The target is a MOSC domain-containing protein from Eubacteriales, possibly a single domain of it.

Target sequence: MWIVQGISKKKDDVWKNHQEIFLQTSKDENISLITSKGYDSLTQDIIKGFCHFKFKANFVIKGIDLEKITINTLLTIGDAVIKITEIEKKCHQQCPAFTKNHSCTLGQQIFFGKVVQEGLVKKGAKVNI

Starting nanobody, numbered sequentially: EVQLQASGGGFVQPGGSLRLSCAASGSISSLDMVGWFRQAPGKEREFVSAILGDRSGSSYYADSVKGRFTISRDNSKNTVYLQMNSLRAEDTATYYCAPIQDDGGFFVIKYWGQGTQVTVSS

Predicted complex (target, then binder):
């Protein structure tokens, strides 16, 4: 079962956590999403790279099976629908998270979409395809 | 598309200092990040430092240069700087600066400019 574990949005150059947000088709064209595994990696990895420096997630999704997600997948999240626009990005080999004996998997946990159906999303909401 | 060009390299003795410049063809604040990288002969190009383009201006460093190198920017001159102190022989390399940009949610470097040579030798 796939669940919204966390919600954040940037306001006044500061990212703030929310219990809920309302997604709008005209304003929410680049929603950032990350798996719970990826979120743990963002905060806990010892070897950090570009994503660790700058990436911020609007949604943390627990339990999601990324093998079922492709570009143009329609993801129902609470009352809203997001069309997936980017998945499984290959990081540049000059990223500091790529060391001689280490490969970064964080980029595989990050995906993006745009809102195609407006709606309210609460922490704990179900996520479906 | 903003182009970046590194300059200011030279010869310096161990323990010395040098300041590199990274001149941009446009506004630094329009970039996600600017990074410094270096490549010694026979080695892979490696990350040195990065600074965010946004208002925070947060900066990051490779472990090998922390405490010795400082990245900074001057938006009025569209320039990013790398102040290198306590230089060591292992800092000898060609240094490059490059934009690190969000492309579909992942940060990539699409273009490299010409580098500037830093040689640390007695």
């Amino acid at each position: 079962m796939w669940i919204v574990q966390g919600i954040s949005k940037k306001k006044d150059d500061v990212w703030k956590n929310h219990q809920e947000i309302f997604l709008q088709t005209s304003k929410d064209e680049n929603i950032s999403l990350i798996t719970s595994k990826g979120y743990d990696s963002l905060t806990q990895d010892i070897i950090k790279g570009f994503c660790h420096f700058k990436f911020k997630a609007n949604f943390v999704i627990k339990g999601i099976d990324l093998e079922k997600i492709t570009i143009n997948t329609l993801l129902t999240i609470g009352d809203a629908v997001i069309k997936i626009t980017e998945i499984e990005k290959k990081c540049h080999q000059q990223c500091p998270a790529f060391t001689k004996n280490h490969s970064c998997t964080l980029g595989q946990q990050i995906f993006f979409g745009k809102v195609v159906q407006e709606g309210l999303v609460k922490k704990g909401a179900k996520v479906n395809i | 598309e903003v182009q970046l060009q590194a300059s200011g390299g030279g010869f310096v003795q161990p323990g010395g200092s040098l300041r590199l410049s990274c001149a941009a063809s446009g506004s630094i604040s329009s970039l996600d990040m600017v990074g410094w990288f270096r490549q010694a002969p026979g080695k892979e190009r490696e990350f040195v430092s990065a600074i965010l383009g946004d208002r925070s201006g947060s900066s990051y460093y490779a472990d090998s240069v922390k405490g010795r190198f400082t990245i900074s920017r001057d938006n009025s001159k569209n320039t990013v700087y790398l102040q290198m102190n306590s230089l060591r022989a292992e800092d000898t390399a060609t240094y490059y600066c490059a934009p690190i940009q969000d492309d579909g949610g992942f940060f990539v470097i699409k273009y490299w400019g010409q580098g500037t040579q830093v040689t640390v030798s007695s």

The structures and binding effects here are model predictions, and experiments might show otherwise.

## Round 1: I100S

I100, in the binder's CDR3 loop, rests against the target's helical residue F50. What happens to binding with I100S?

Binding is predicted to deteriorate sharply. The variant has no reliable pose, so its contacts are unknown, but a small, polar serine is probably a poor partner for an aromatic ring.

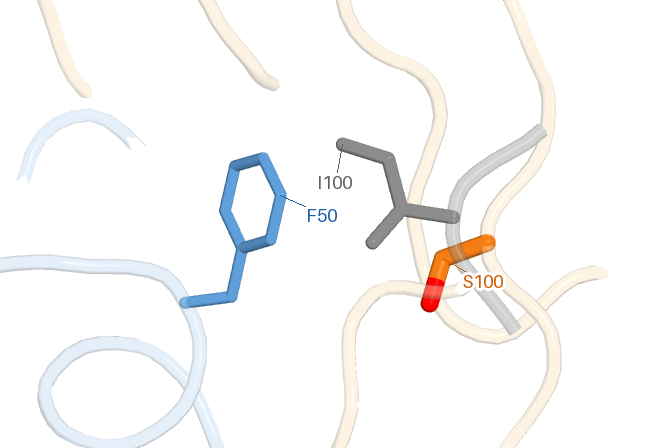
I100S laid onto the parent's pose near target F50, with the old side chain gray, the new one orange and target residues blue. Dashes in these pictures mark polar contacts in a single prediction; only those that persist from model to model count as bonds in the text.

## Round 2: L52Q

L52, in the binder's CDR2, lies against the target's K54. Does L52Q impair binding?

Yes, predicted binding is weaker. Again the pose is uncertain. Leucine may suit the hydrocarbon stem of the lysine better than polar glutamine does.

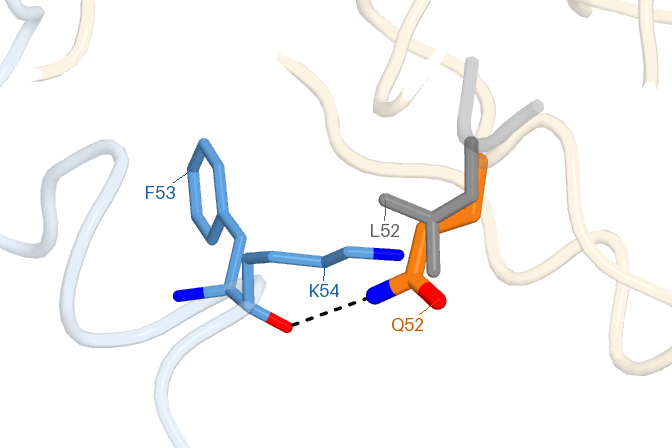
L52Q with target F53 and K54.

## Round 3: G105I

The binder's G105, in CDR3, only grazes the target's F112. Would G105I make a better or a worse binder?

A much better one, by prediction. I105 packs against the target's strand residue E86 and forms a backbone-to-backbone hydrogen bond with its K90. Binder G104 gains a backbone hydrogen bond to target K89, while binder I109 loses one to target H92. A side chain here probably fills unused space and steadies the loop. G105I enters the parent sequence.

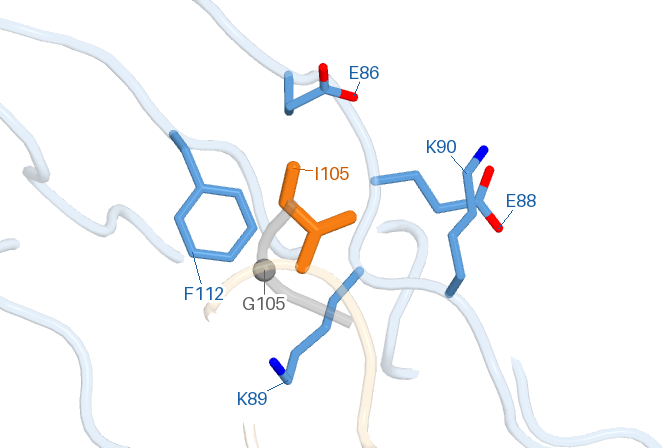
G105I with target E86, E88, K89, K90 and F112.

## Round 4: V108T

V108, also in the binder's CDR3, makes only slight contact with the target's H92. How does binding respond to V108T?

It probably improves. Threonine brushes H92 just as lightly, so the contacts do not explain the gain. Its hydroxyl might simply be more comfortable in water. V108T is carried forward.

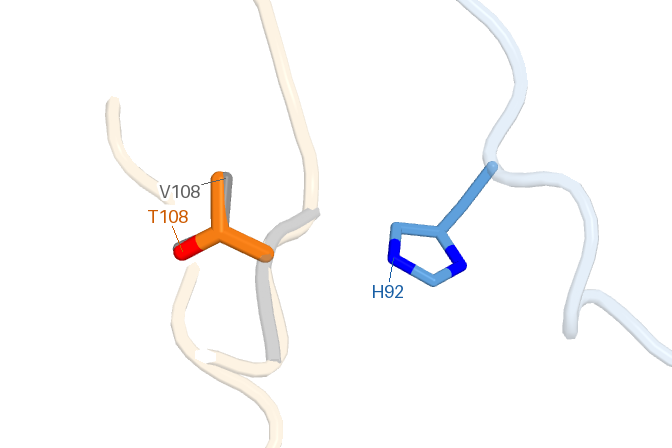
V108T with target H92.

## Round 5: F107G

The binder's CDR3 residue F107 nestles among the target's F50, C51, K54 and K89. Does F107G weaken binding?

Yes, the predicted loss is large. Glycine merely skims target H92. The neighboring binder residue F106 picks up F50, C51 and K89, but both it and I105 lose their contacts with target K90. The loop appears to patch the vacancy at the expense of its other interactions.

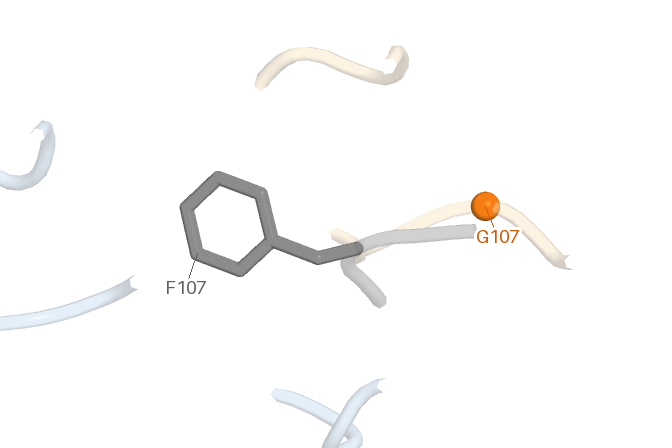
F107G, with the old binder laid onto the new pose and no target residue close enough to draw.

## Round 6: D102Y

D102, in the binder's CDR3, forms a salt bridge with the target's K89. Is the binder better or worse with D102Y?

It is expected to be far worse. Tyrosine leans on K89 but offers no negative charge. Binder I105 gains a backbone hydrogen bond to K89 as G104 loses its own, and the bond from I105 to target K90 disappears. Packing seems a poor replacement for the charge pair.

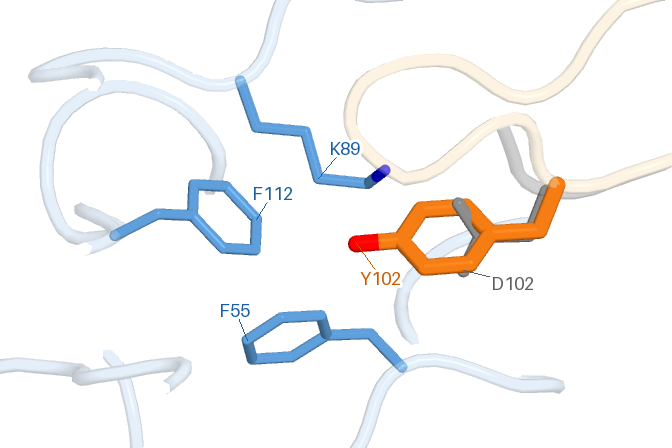
D102Y with target F55, K89 and F112.

## Round 7: G104A

The binder's G104 hydrogen-bonds through its backbone to the target's K89. What does G104A do to binding?

Predicted binding improves. Alanine keeps that bond, binder D102 adds packing and a salt bridge with target K54, and binder I105 now reaches target F112. Because alanine is less flexible than glycine, it may hold CDR3 in a shape that positions its neighbors well. G104A joins the parent sequence.

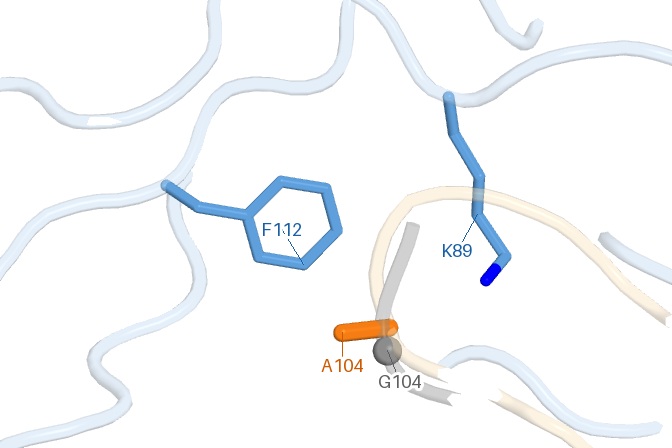
G104A with target K89 and F112.

## Round 8: D102S

The binder's D102 now rests on the target's K54 and forms salt bridges with K54 and K89. Does D102S impair binding?

Yes, severely, according to the prediction. Serine hydrogen-bonds to K89, as do the backbones of binder D103 and F106, but the salt bridges vanish and binder I105 leaves target F112. With small and large neutral residues both faring badly, the negative charge is probably what matters.

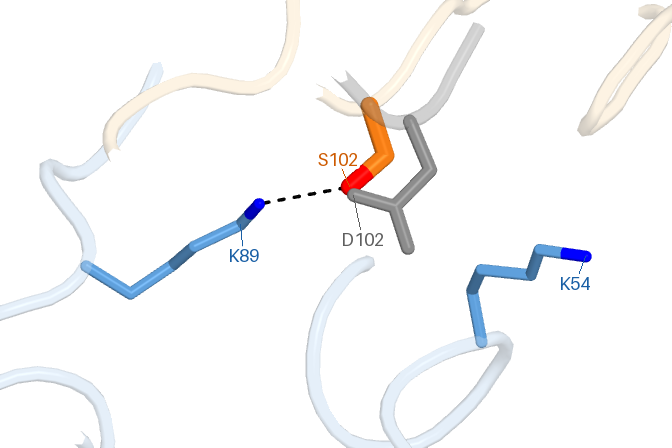
D102S with target K54 and K89.

## Round 9: I100E

The binder's I100 still sits against the target's F50. Does I100E yield a stronger or a weaker binder?

A far weaker one is predicted. Glutamate gives up F50 to pack and form a salt bridge with target K54. Binder M33 and D102 stop packing on that lysine, and I105 leaves target E86, though binder R55 and F106 gain contacts. As with serine, the likely cost is lost hydrophobic cover for F50, which a new salt bridge does not repay.

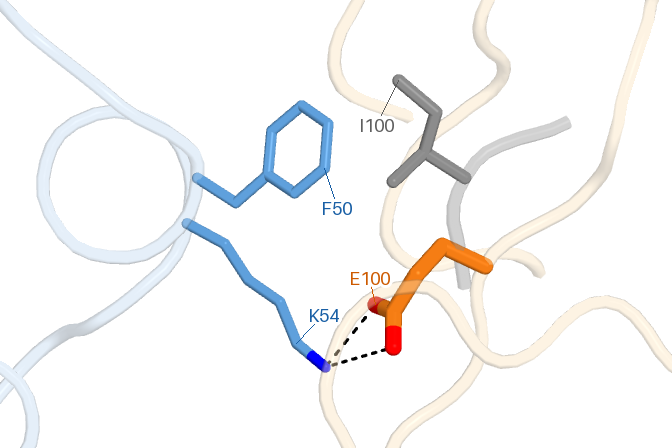
I100E with target F50 and K54.

## Round 10: I105R

The binder's I105 contacts the target's E86 and F112, and its backbone pairs with that of target K90. What happens to binding with I105R?

It probably stays about level. Arginine retains the backbone bond and the packing on E86, and trades the F112 contact for a salt bridge with E86. These changes may roughly cancel, suggesting that the position accepts quite different side chains. The parent sequence keeps isoleucine.

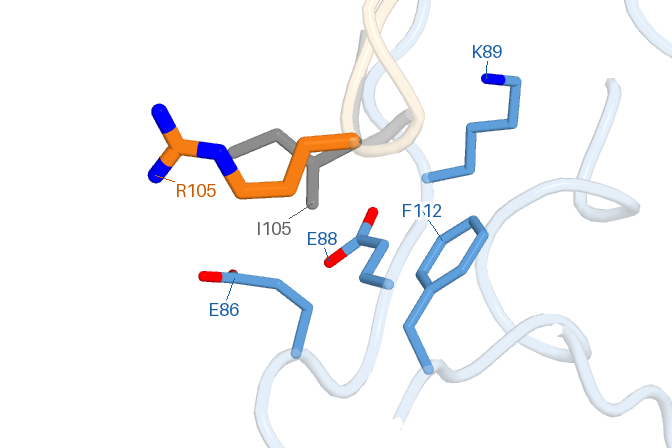
I105R with target E86, E88, K89 and F112.

## Round 11: F107L

The binder's F107 remains lodged among the target's F50, C51, K54 and K89. Does F107L harm binding?

Yes, modelled binding falls steeply. Leucine holds on to F50 alone. Although it is hydrophobic, it apparently lacks the reach and flat face that let phenylalanine span this site.

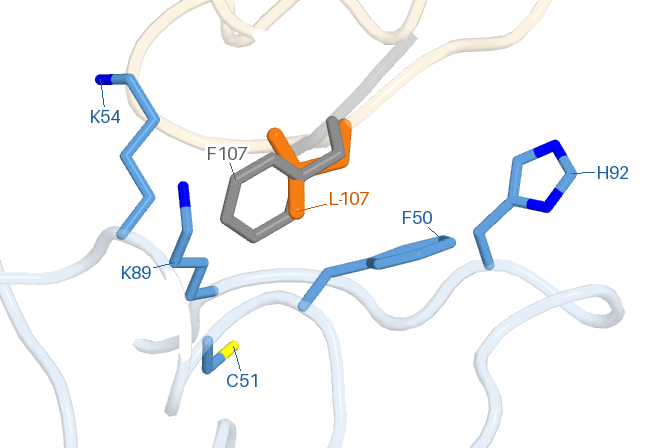
F107L with target F50, C51, K54, K89 and H92.

## Round 12: I109V

I109, in the binder's CDR3, packs against the target's loop residues H92 and Q94. Does I109V make the binder better or worse?

Much worse, the prediction says. Valine keeps H92 but loses Q94. It is only one carbon smaller than isoleucine, so the fit here seems to be exacting.

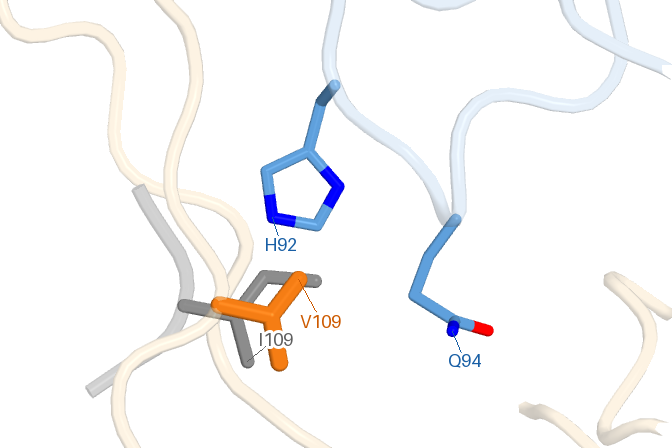
I109V with target H92 and Q94.

## Round 13: F107I

How does binding change when F107I replaces the binder's ring that touches target F50, C51, K54 and K89?

It is predicted to deteriorate greatly. Isoleucine contacts target F50, K89 and H92 but misses C51 and K54. Binder M33 also loses F50, and binder I109 loses target Q94. A branched side chain probably fits this space badly enough to disturb the surrounding packing.

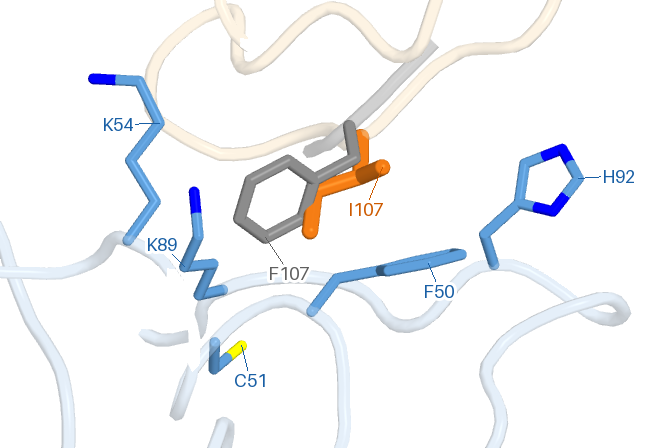
F107I with target F50, C51, K54, K89 and H92.

## Round 14: F107G

The parent sequence has gained A104 since round 5, and its F107 still touches target F50, C51, K54 and K89. Does F107G impair binding in this setting?

Yes, the expected loss is again large. The pose shifts, and glycine forms a backbone hydrogen bond with target H92. Binder A104 loses its bond to target K89, and I105 parts from target K90 and F112. The ring likely anchors the nearby loop as well as making its own contacts.

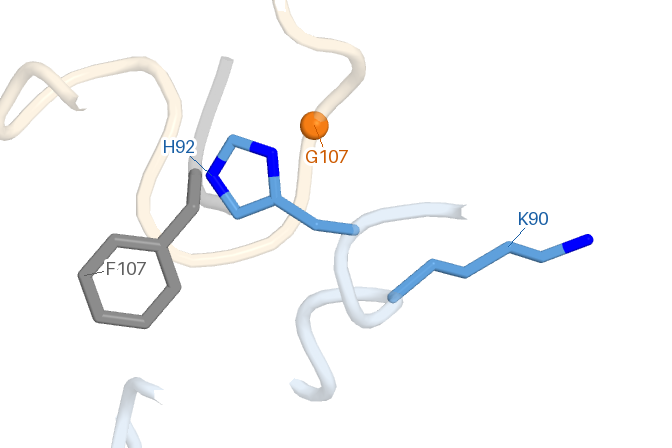
F107G with target K90 and H92, the old binder laid onto the new pose.

## Round 15: D102Y

The binder's D102 pairs with target K54 as well as K89, unlike in round 6. Would D102Y now give a better or a worse binder?

A far worse one, as modelled. Tyrosine settles against target F112 and leaves the lysines. An aromatic contact apparently cannot make up for the missing charge.

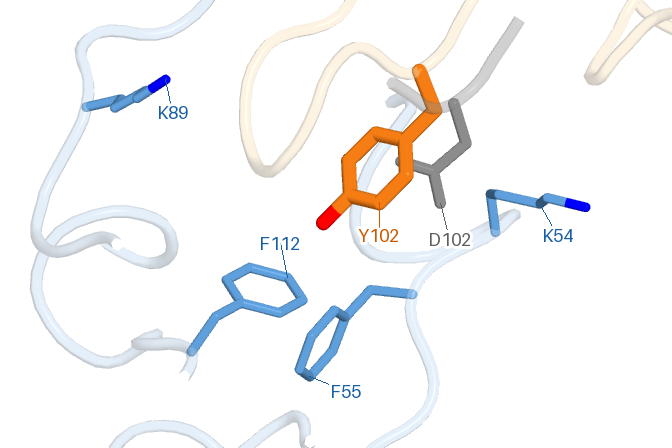
D102Y with target K54, F55, K89 and F112.

## Round 16: I109F

The binder's I109 lies against the target's H92 and Q94. What becomes of binding with I109F?

Predicted binding drops sharply. Phenylalanine keeps those contacts and adds target F50, so the contacts alone do not explain the loss. The ring may crowd the site, which, together with the valine result, suggests a narrow size preference.

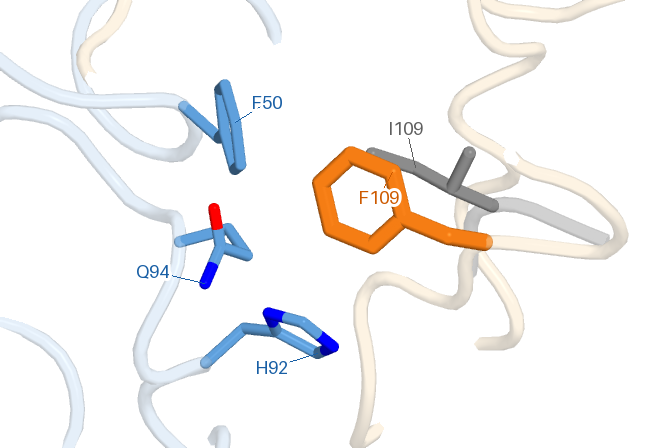
I109F with target F50, H92 and Q94.

## What the predictions favor

The best design carries G104A, G105I and V108T. It has a confidently modelled interface and is predicted to bind far better than the starting nanobody.

Final sequence: EVQLQASGGGFVQPGGSLRLSCAASGSISSLDMVGWFRQAPGKEREFVSAILGDRSGSSYYADSVKGRFTISRDNSKNTVYLQMNSLRAEDTATYYCAPIQDDAIFFTIKYWGQGTQVTVSS

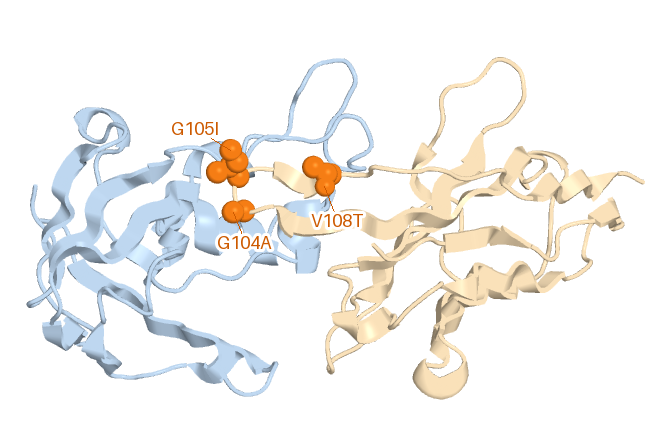
The final complex, with the target pale blue, the binder pale orange and the side chains that differ from the start as orange spheres.

The predictions favor hydrophobic cover for the target's helical patch at F50, C51, F53 and K54, with phenylalanine at binder position 107, isoleucine at 100 and leucine at 52. Binder D32, M33, F37, F47 and Y60 also contact this patch, though none was varied. The target's K54 and K89 call for a negative charge, supplied by aspartate at binder position 102, while its H92 and Q94 are best met by isoleucine at 109.

Elsewhere in the binder's CDR3, alanine at 104 and isoleucine or arginine at 105 are preferred to glycine, with their backbones bonding to target K89 and K90. Threonine is favored over valine at 108, for unclear reasons.

The substitutions to avoid are polar residues at binder positions 52 and 100, neutral ones at 102, glycine or aliphatic replacements at 107, and a smaller or bulkier side chain at 109. A new contact is seldom predicted to help when it displaces a well-fitted one.